# Nanobody design against cytochrome c oxidase assembly factor 6

Target sequence: MTDKPSFPNAESRKLCWAARDDYFKCLNNNSGDETKCAQKRQGFDEHCSKTWVKYFIRRRDFLKYKDEVQEKGFIPTEDEEKT

Starting nanobody (both chains numbered sequentially): EVQLVESGGGLVQPGGSLRLSCAASGRTSRIYAMAWFRQAPGQEREFVAGIDLRVDFTLYADSVRGRFTNSRDNSKNTLYLQMNSLRAEDTAVYYCAALVDESRYLEDDTSQYDYWGQGTLVTVSS

Backbone model:
Amino acid sequence: MTDKPSFPNAESRKLCWAARDDYFKCLNNNSGDETKCAQKRQGFDEHCSKTWVKYFIRRRDFLKYKDEVQEKGFIPTEDEEKT
Amino acid sequence: EVQLVESGGGLVQPGGSLRLSCAASGRTSRIYAMAWFRQAPGQEREFVAGIDLRVDFTLYADSVRGRFTNSRDNSKNTLYLQMNSLRAEDTAVYYCAALVDESRYLEDDTSQYDYWGQGTLVTVSS
């Protein structure tokens, strides 16, 4: 009967959240290898607006950077205010 | 230990403007993101606009894009929502929410937010 959603944004948001989580879980399980997660990334791009995709990726990148700094006690590069 | 207090709601005609304020107090340095939600009678709370302070990113619901503007004071203790070109469907109680858990994302799932204000009523009617 319904080949596509005709109902408001609630269903679209749930699809976006699920696709985001699937893609990020794939990356976590594959050491960040995007080539192994291409199909999940396509779902993420398809179900979420470009602005939300950009935000979620930027936020995830921030969290990974923060976790790396906490584990090593230092920034791994020489970008800390010098050079 | 964060308190959020919304203000600026009221009665306005269609096409009018209002500016909502959300004043944060307490341990405000823990806040990583703030958002506006709204709830019309008989509906769930709906994401309106938000700002992630760590990555300097502002988001809007499609229904308000181009009409509402989210901004912060230099003190970073007050979030503003400038609402222009108001419509009857914008009638709702508007809530401010804050996120202090750095492991989370700014998003439209209300269960993610740690602190909520009591709300301010906006009525758009002739």

All structures and effects on binding were computed rather than measured.

## Design 1: D52T and R54F

Introducing D52T and R54F into CDR2 was expected to reduce affinity relative to the template, the best design so far (here the starting nanobody). Binder D52 had formed a hydrogen bond with target Y55 and a salt bridge with target R59, while binder R54 lay against target F62. The variant could not be placed reliably. Losing the acid beside target R59 may have mattered, although neither mutation was tested alone.

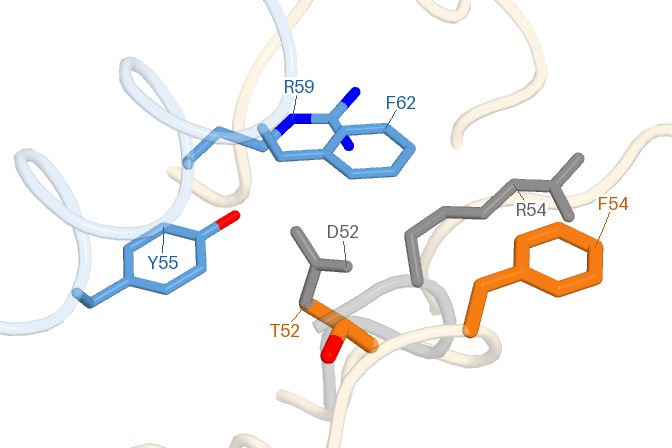
D52T and R54F overlaid on the template's pose near target Y55, R59 and F62, with old side chains gray, new ones orange and target residues blue. These views use one predicted model apiece and draw its polar contacts as dashes; the text follows the consensus of the predictions, so the two can differ.

## Design 2: D52S and E107L

Lower affinity was expected from D52S combined with the CDR3 mutation E107L. Both removed a carboxylate that had paired with a target arginine, D52 with R59 and E107 with R20. The binding geometry was again uncertain, so the two losses could not be weighed separately.

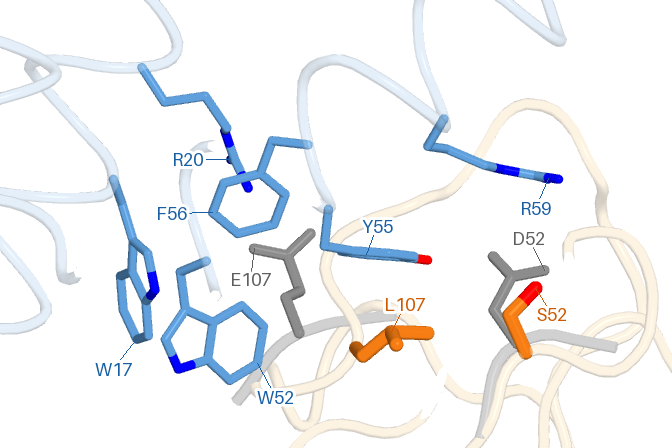
D52S and E107L overlaid on the template's pose near target W17, R20, Y55 and R59.

## Design 3: R54E and E107S

R54E and E107S together were expected to enhance affinity. Binder E54 kept the arginine's contact with target F62 and added salt bridges to target R59 and K66, plausibly because an acid suited this basic patch. Binder S107 gave up the bridge to target R20 and only grazed target W17, so that bridge appeared dispensable. This design became the template.

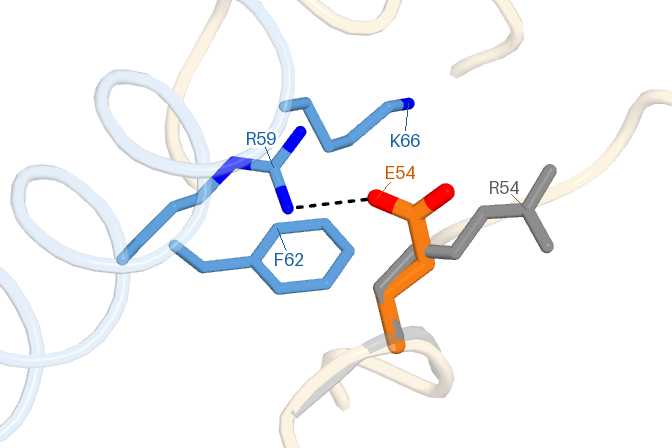
R54E with target R59, F62 and K66.

## Design 4: Y105F and L106P

The CDR3 pair Y105F and L106P was expected to reduce affinity sharply. Binder Y105 had rested against target Y55, F56 and R59, and binder L106 had met target Y55 through both packing and a backbone hydrogen bond. No dependable pose emerged. Proline lacks an amide hydrogen and restricts the backbone, so it may have distorted the loop, though the missing tyrosine hydroxyl could also have contributed.

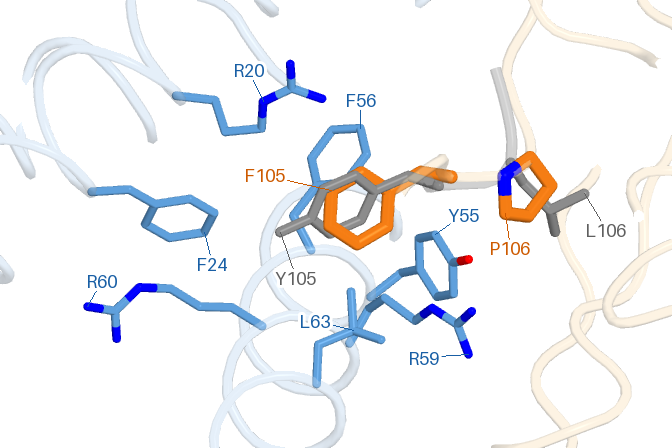
Y105F and L106P with target residues including F24, Y55, F56 and R59.

## Design 5: Y32L and L59F

With Y32L in CDR1 and L59F in CDR2, affinity was expected to fall. Binder Y32 had packed against target R59, which the leucine hardly reached. Binder F59 met the same target residues as L59, namely T51, W52 and Y55, and binder Q112 gained contact with target W17. Weaker packing on the arginine or a poorer fit of the bulkier F59 could each have been responsible.

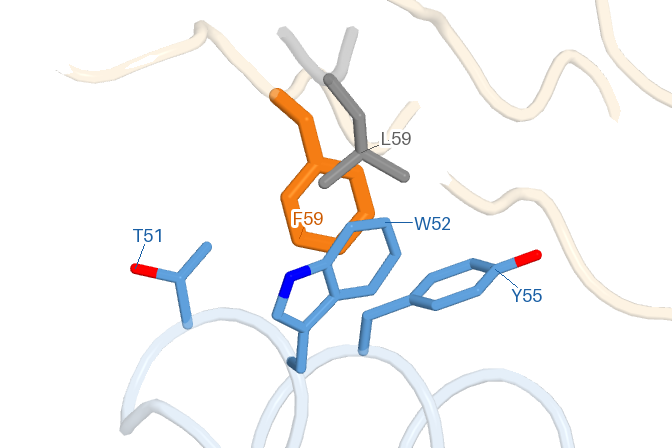
L59F with target T51, W52 and Y55.

## Design 6: V55I and F57Y

V55I and F57Y, both in CDR2, were expected to leave affinity essentially unchanged. Binder I55 retained the valine's contacts with target Y55, R58 and F62 and also reached R59. Binder Y57 stayed against target K54, Y55 and R58 but lost T51. In CDR3, Q112 gained packing on target W17 and D108 lost it on target R13. These conservative mutations seemed tolerated, but the template was kept.

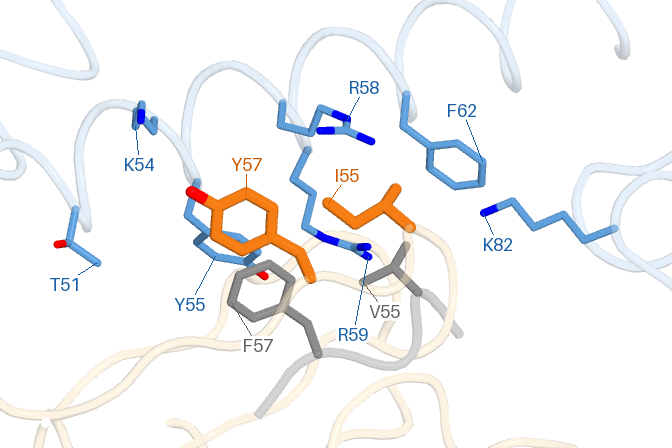
V55I and F57Y with target T51, K54, Y55, R58, R59 and F62.

## Design 7: F57L and R104L

Combining F57L with the CDR3 mutation R104L was expected to reduce affinity. Binder F57 had spanned target T51, K54, Y55 and R58, whereas leucine covered only Y55 and R58. Binder position 104 kept its backbone hydrogen bond to target R59 despite the new side chain. The loss of the broad aromatic face was therefore the likelier cause.

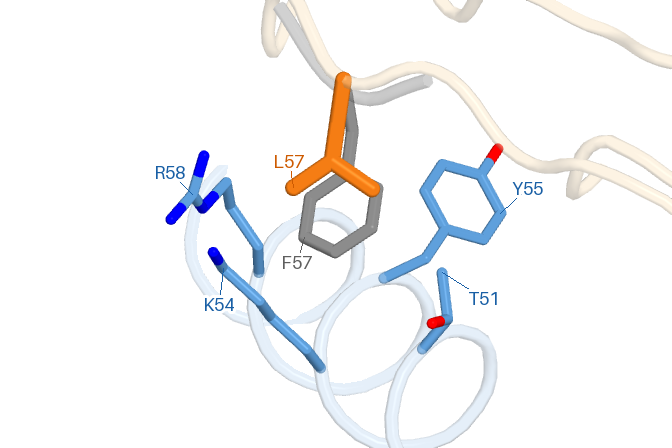
F57L with target T51, K54, Y55 and R58, the old binder overlaid on the new pose.

## Design 8: V55F and L106P

A large drop in affinity was expected for V55F with L106P. Binder V55 had nestled against target Y55, R58 and F62, and L106 against target Y55, but the variant's placement was unreliable. L106P was shared with design 4, which fared similarly, casting suspicion on the proline and leaving the effect of F55 unresolved.

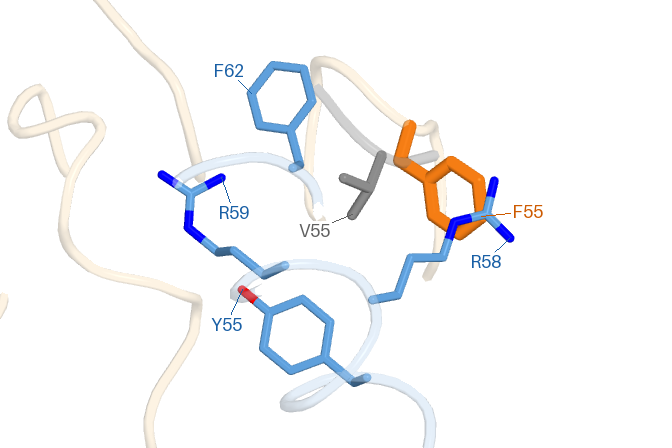
V55F overlaid on the template's pose near target Y55, R58, R59 and F62.

## Design 9: F57S and E102K

F57S, paired with E102K in CDR3, was expected to reduce affinity. The small serine touched only target Y55, giving up T51, K54 and R58. Binder K102 preserved the backbone hydrogen bond to target R59, but replaced a salt bridge to target K66 with a nearby like charge. Binder Y32 also lost contact with target R59. Reduced packing and charge repulsion may both have played a part.

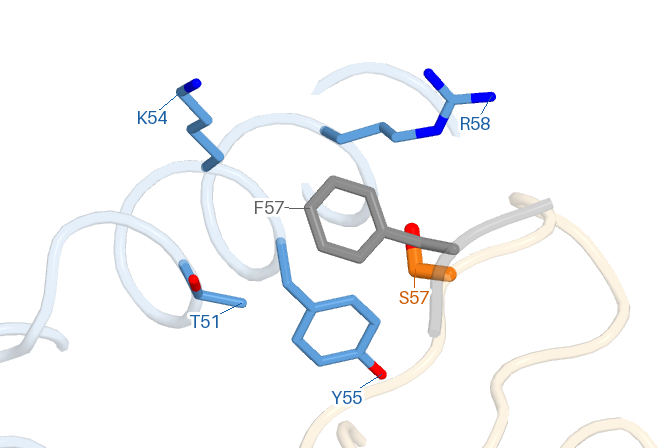
F57S with target T51, K54, Y55 and R58.

## Design 10: D52F and L106Y

Affinity was expected to decline steeply with D52F and L106Y. Both original residues had packed against and hydrogen-bonded to target Y55, and D52 had also paired with target R59. No trustworthy pose was obtained. The new rings may have crowded the target tyrosine, and phenylalanine could not replace the aspartate's polar interactions.

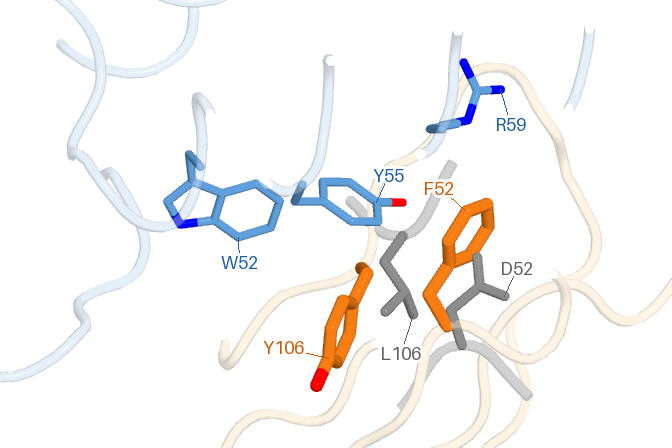
D52F and L106Y with target W52, Y55 and R59.

## Design 11: A33V and S103R

A33V in CDR1 and S103R in CDR3 were jointly expected to enhance affinity. Binder position 33 made no consistent target contact before or after. Binder S103 had only brushed target R59 and L63, whereas the long, positive arginine formed a salt bridge with target D67. That bridge was the most evident explanation, although V33 could have helped indirectly.

Elsewhere, binder D62, D108 and Q112 gained packing on target K4, F7 and W17, respectively, while binder F47 lost it on target W52 and D108 on target R13. Both mutations were carried into the template.

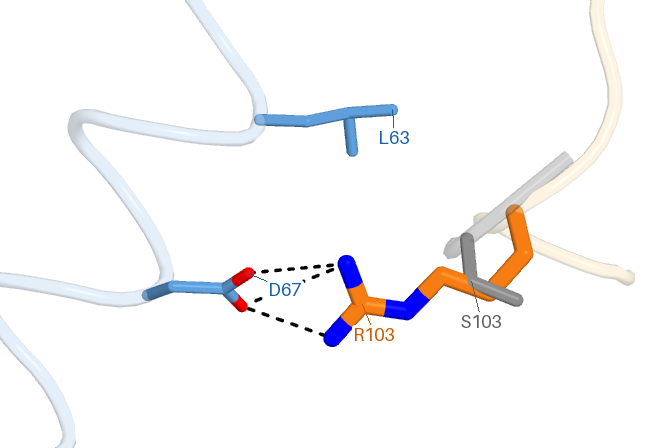
S103R with target L63 and D67.

## Design 12: R30S and V55I

No appreciable change in affinity was expected from R30S in CDR1 together with V55I. Neither residue at binder position 30 engaged the target consistently. Binder I55 again reached target R59, but lacked the valine's backbone hydrogen bond to target R58. Binder F47 regained target W52, while binder F57, D62 and R104 lost contacts with target T51, K4 and R59, respectively. The template stayed the same.

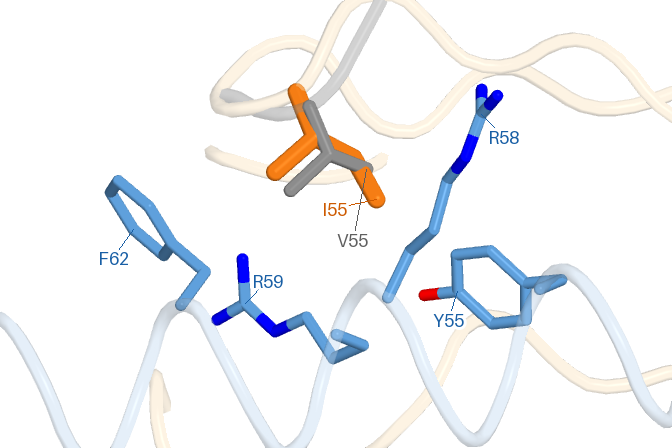
V55I with target Y55, R58, R59 and F62.

## Design 13: E54N and S107E

E54N with S107E was expected to reduce affinity. Binder N54 still lay against target F62, but offered a neutral hydrogen bond to target R59 in place of the salt bridges to R59 and K66. Binder E107 restored the bridge to target R20 and packed against W17, amid other shifts in packing. Together with design 3, this suggested that an acid was more useful at binder position 54 than at 107.

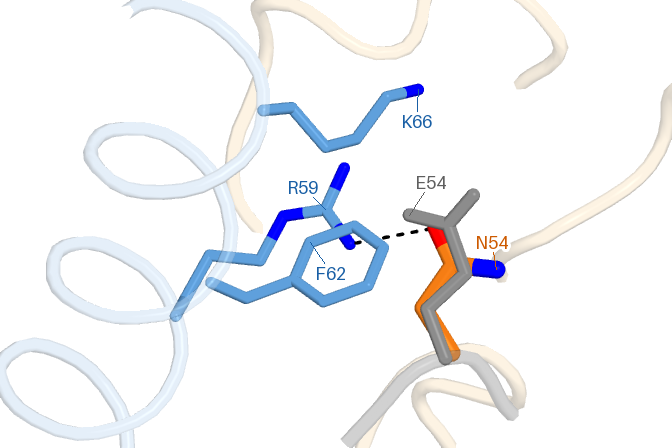
E54N with target R59, F62 and K66.

## Design 14: L59I and E102G

Higher affinity was expected when L59I was combined with E102G. Binder I59 kept the leucine's contacts with target T51, W52 and Y55. Binder G102 lost both the backbone hydrogen bond to target R59 and the bridge to target K66. Binder R103 and D108 gained packing on target L63 and R13, while binder D52 and D62 lost it on target R59 and K4.

The contacts did not clearly explain the gain, though glycine may have let CDR3 settle differently. This design was adopted as the template.

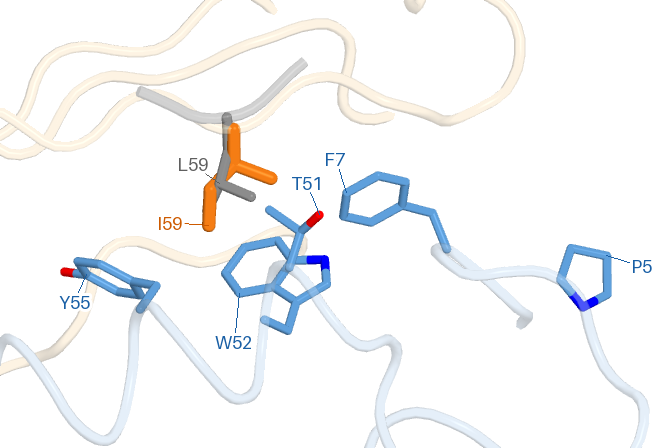
L59I with target residues including T51, W52 and Y55.

## Design 15: L106Y and D108Y

L106Y and D108Y in CDR3 were expected to reduce affinity greatly. Binder Y106 retained the leucine's contacts with target W52 and Y55. Binder Y108 packed against target R13, W17 and W52 and hydrogen-bonded to W52, but lost the aspartate's salt bridge and backbone hydrogen bond to R13. Binder R103 and Y105 also lost packing on target L63 and R20. The lost charge pair may have outweighed the new contacts, although L106Y had also featured in the steep decline of design 10.

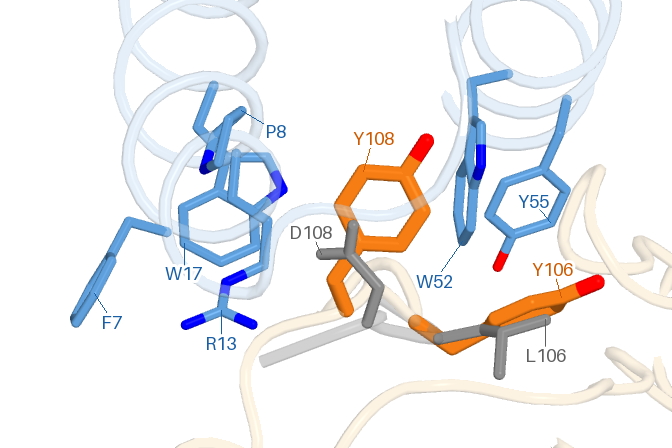
L106Y and D108Y with target residues including R13, W17, W52 and Y55.

## Design 16: V55I and R104K

For V55I with R104K, affinity was expected to stay about level. Binder I55 once more added contact with target R59, and K104 kept both the arginine's positive charge and its backbone hydrogen bond to that residue. Binder D108 lost packing on target R13. The mutations were not retained.

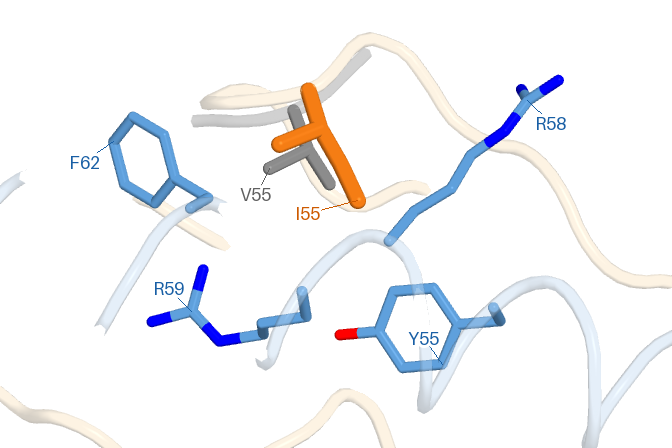
V55I with target Y55, R58, R59 and F62.

## Final design

Design 14 was the best overall, carrying A33V, R54E, L59I, E102G, S103R and E107S. Its interface was modelled with confidence, and it was expected to enhance affinity greatly over the starting nanobody.

Final sequence: EVQLVESGGGLVQPGGSLRLSCAASGRTSRIYVMAWFRQAPGQEREFVAGIDLEVDFTIYADSVRGRFTNSRDNSKNTLYLQMNSLRAEDTAVYYCAALVDGRRYLSDDTSQYDYWGQGTLVTVSS

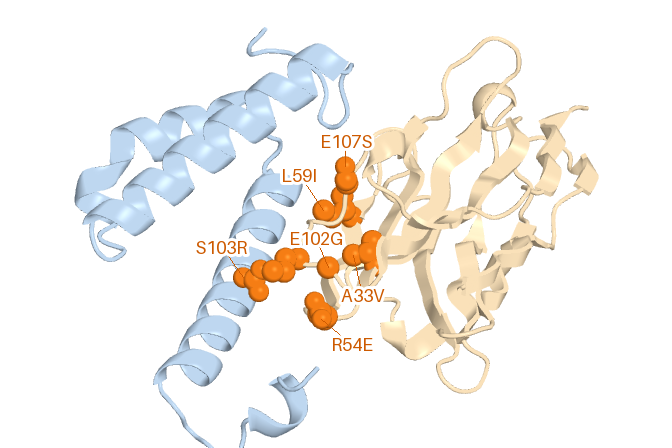
The final complex, with the target pale blue, the binder pale orange and side chains differing from the start as orange spheres.

## What the predictions favored

The predictions favored hydrophobic packing around target Y55, supplied by binder positions 55, 57, 59, 105 and 106. Valine or isoleucine suited position 55, an aromatic ring suited 57, and isoleucine or leucine suited 59. Binder Y105 and L106 were best left intact, and Y32 added packing against target R59.

Around this core, the favored designs matched the target's charges: binder D52 and E54 faced target R59, D108 faced target R13, and R103 reached target D67. Binder R104 contributed through its backbone, while S107, D109 and Q112 lay against target W17. Small residues sufficed at binder positions 102 and 107, so not every salt bridge needed preserving.

Since mutations came in pairs, individual effects remained inferences. On that basis, the predictions argued against removing the acids at binder positions 52, 54 or 108, shrinking F57, placing lysine at 102 beside target K66, and above all putting proline or tyrosine at 106.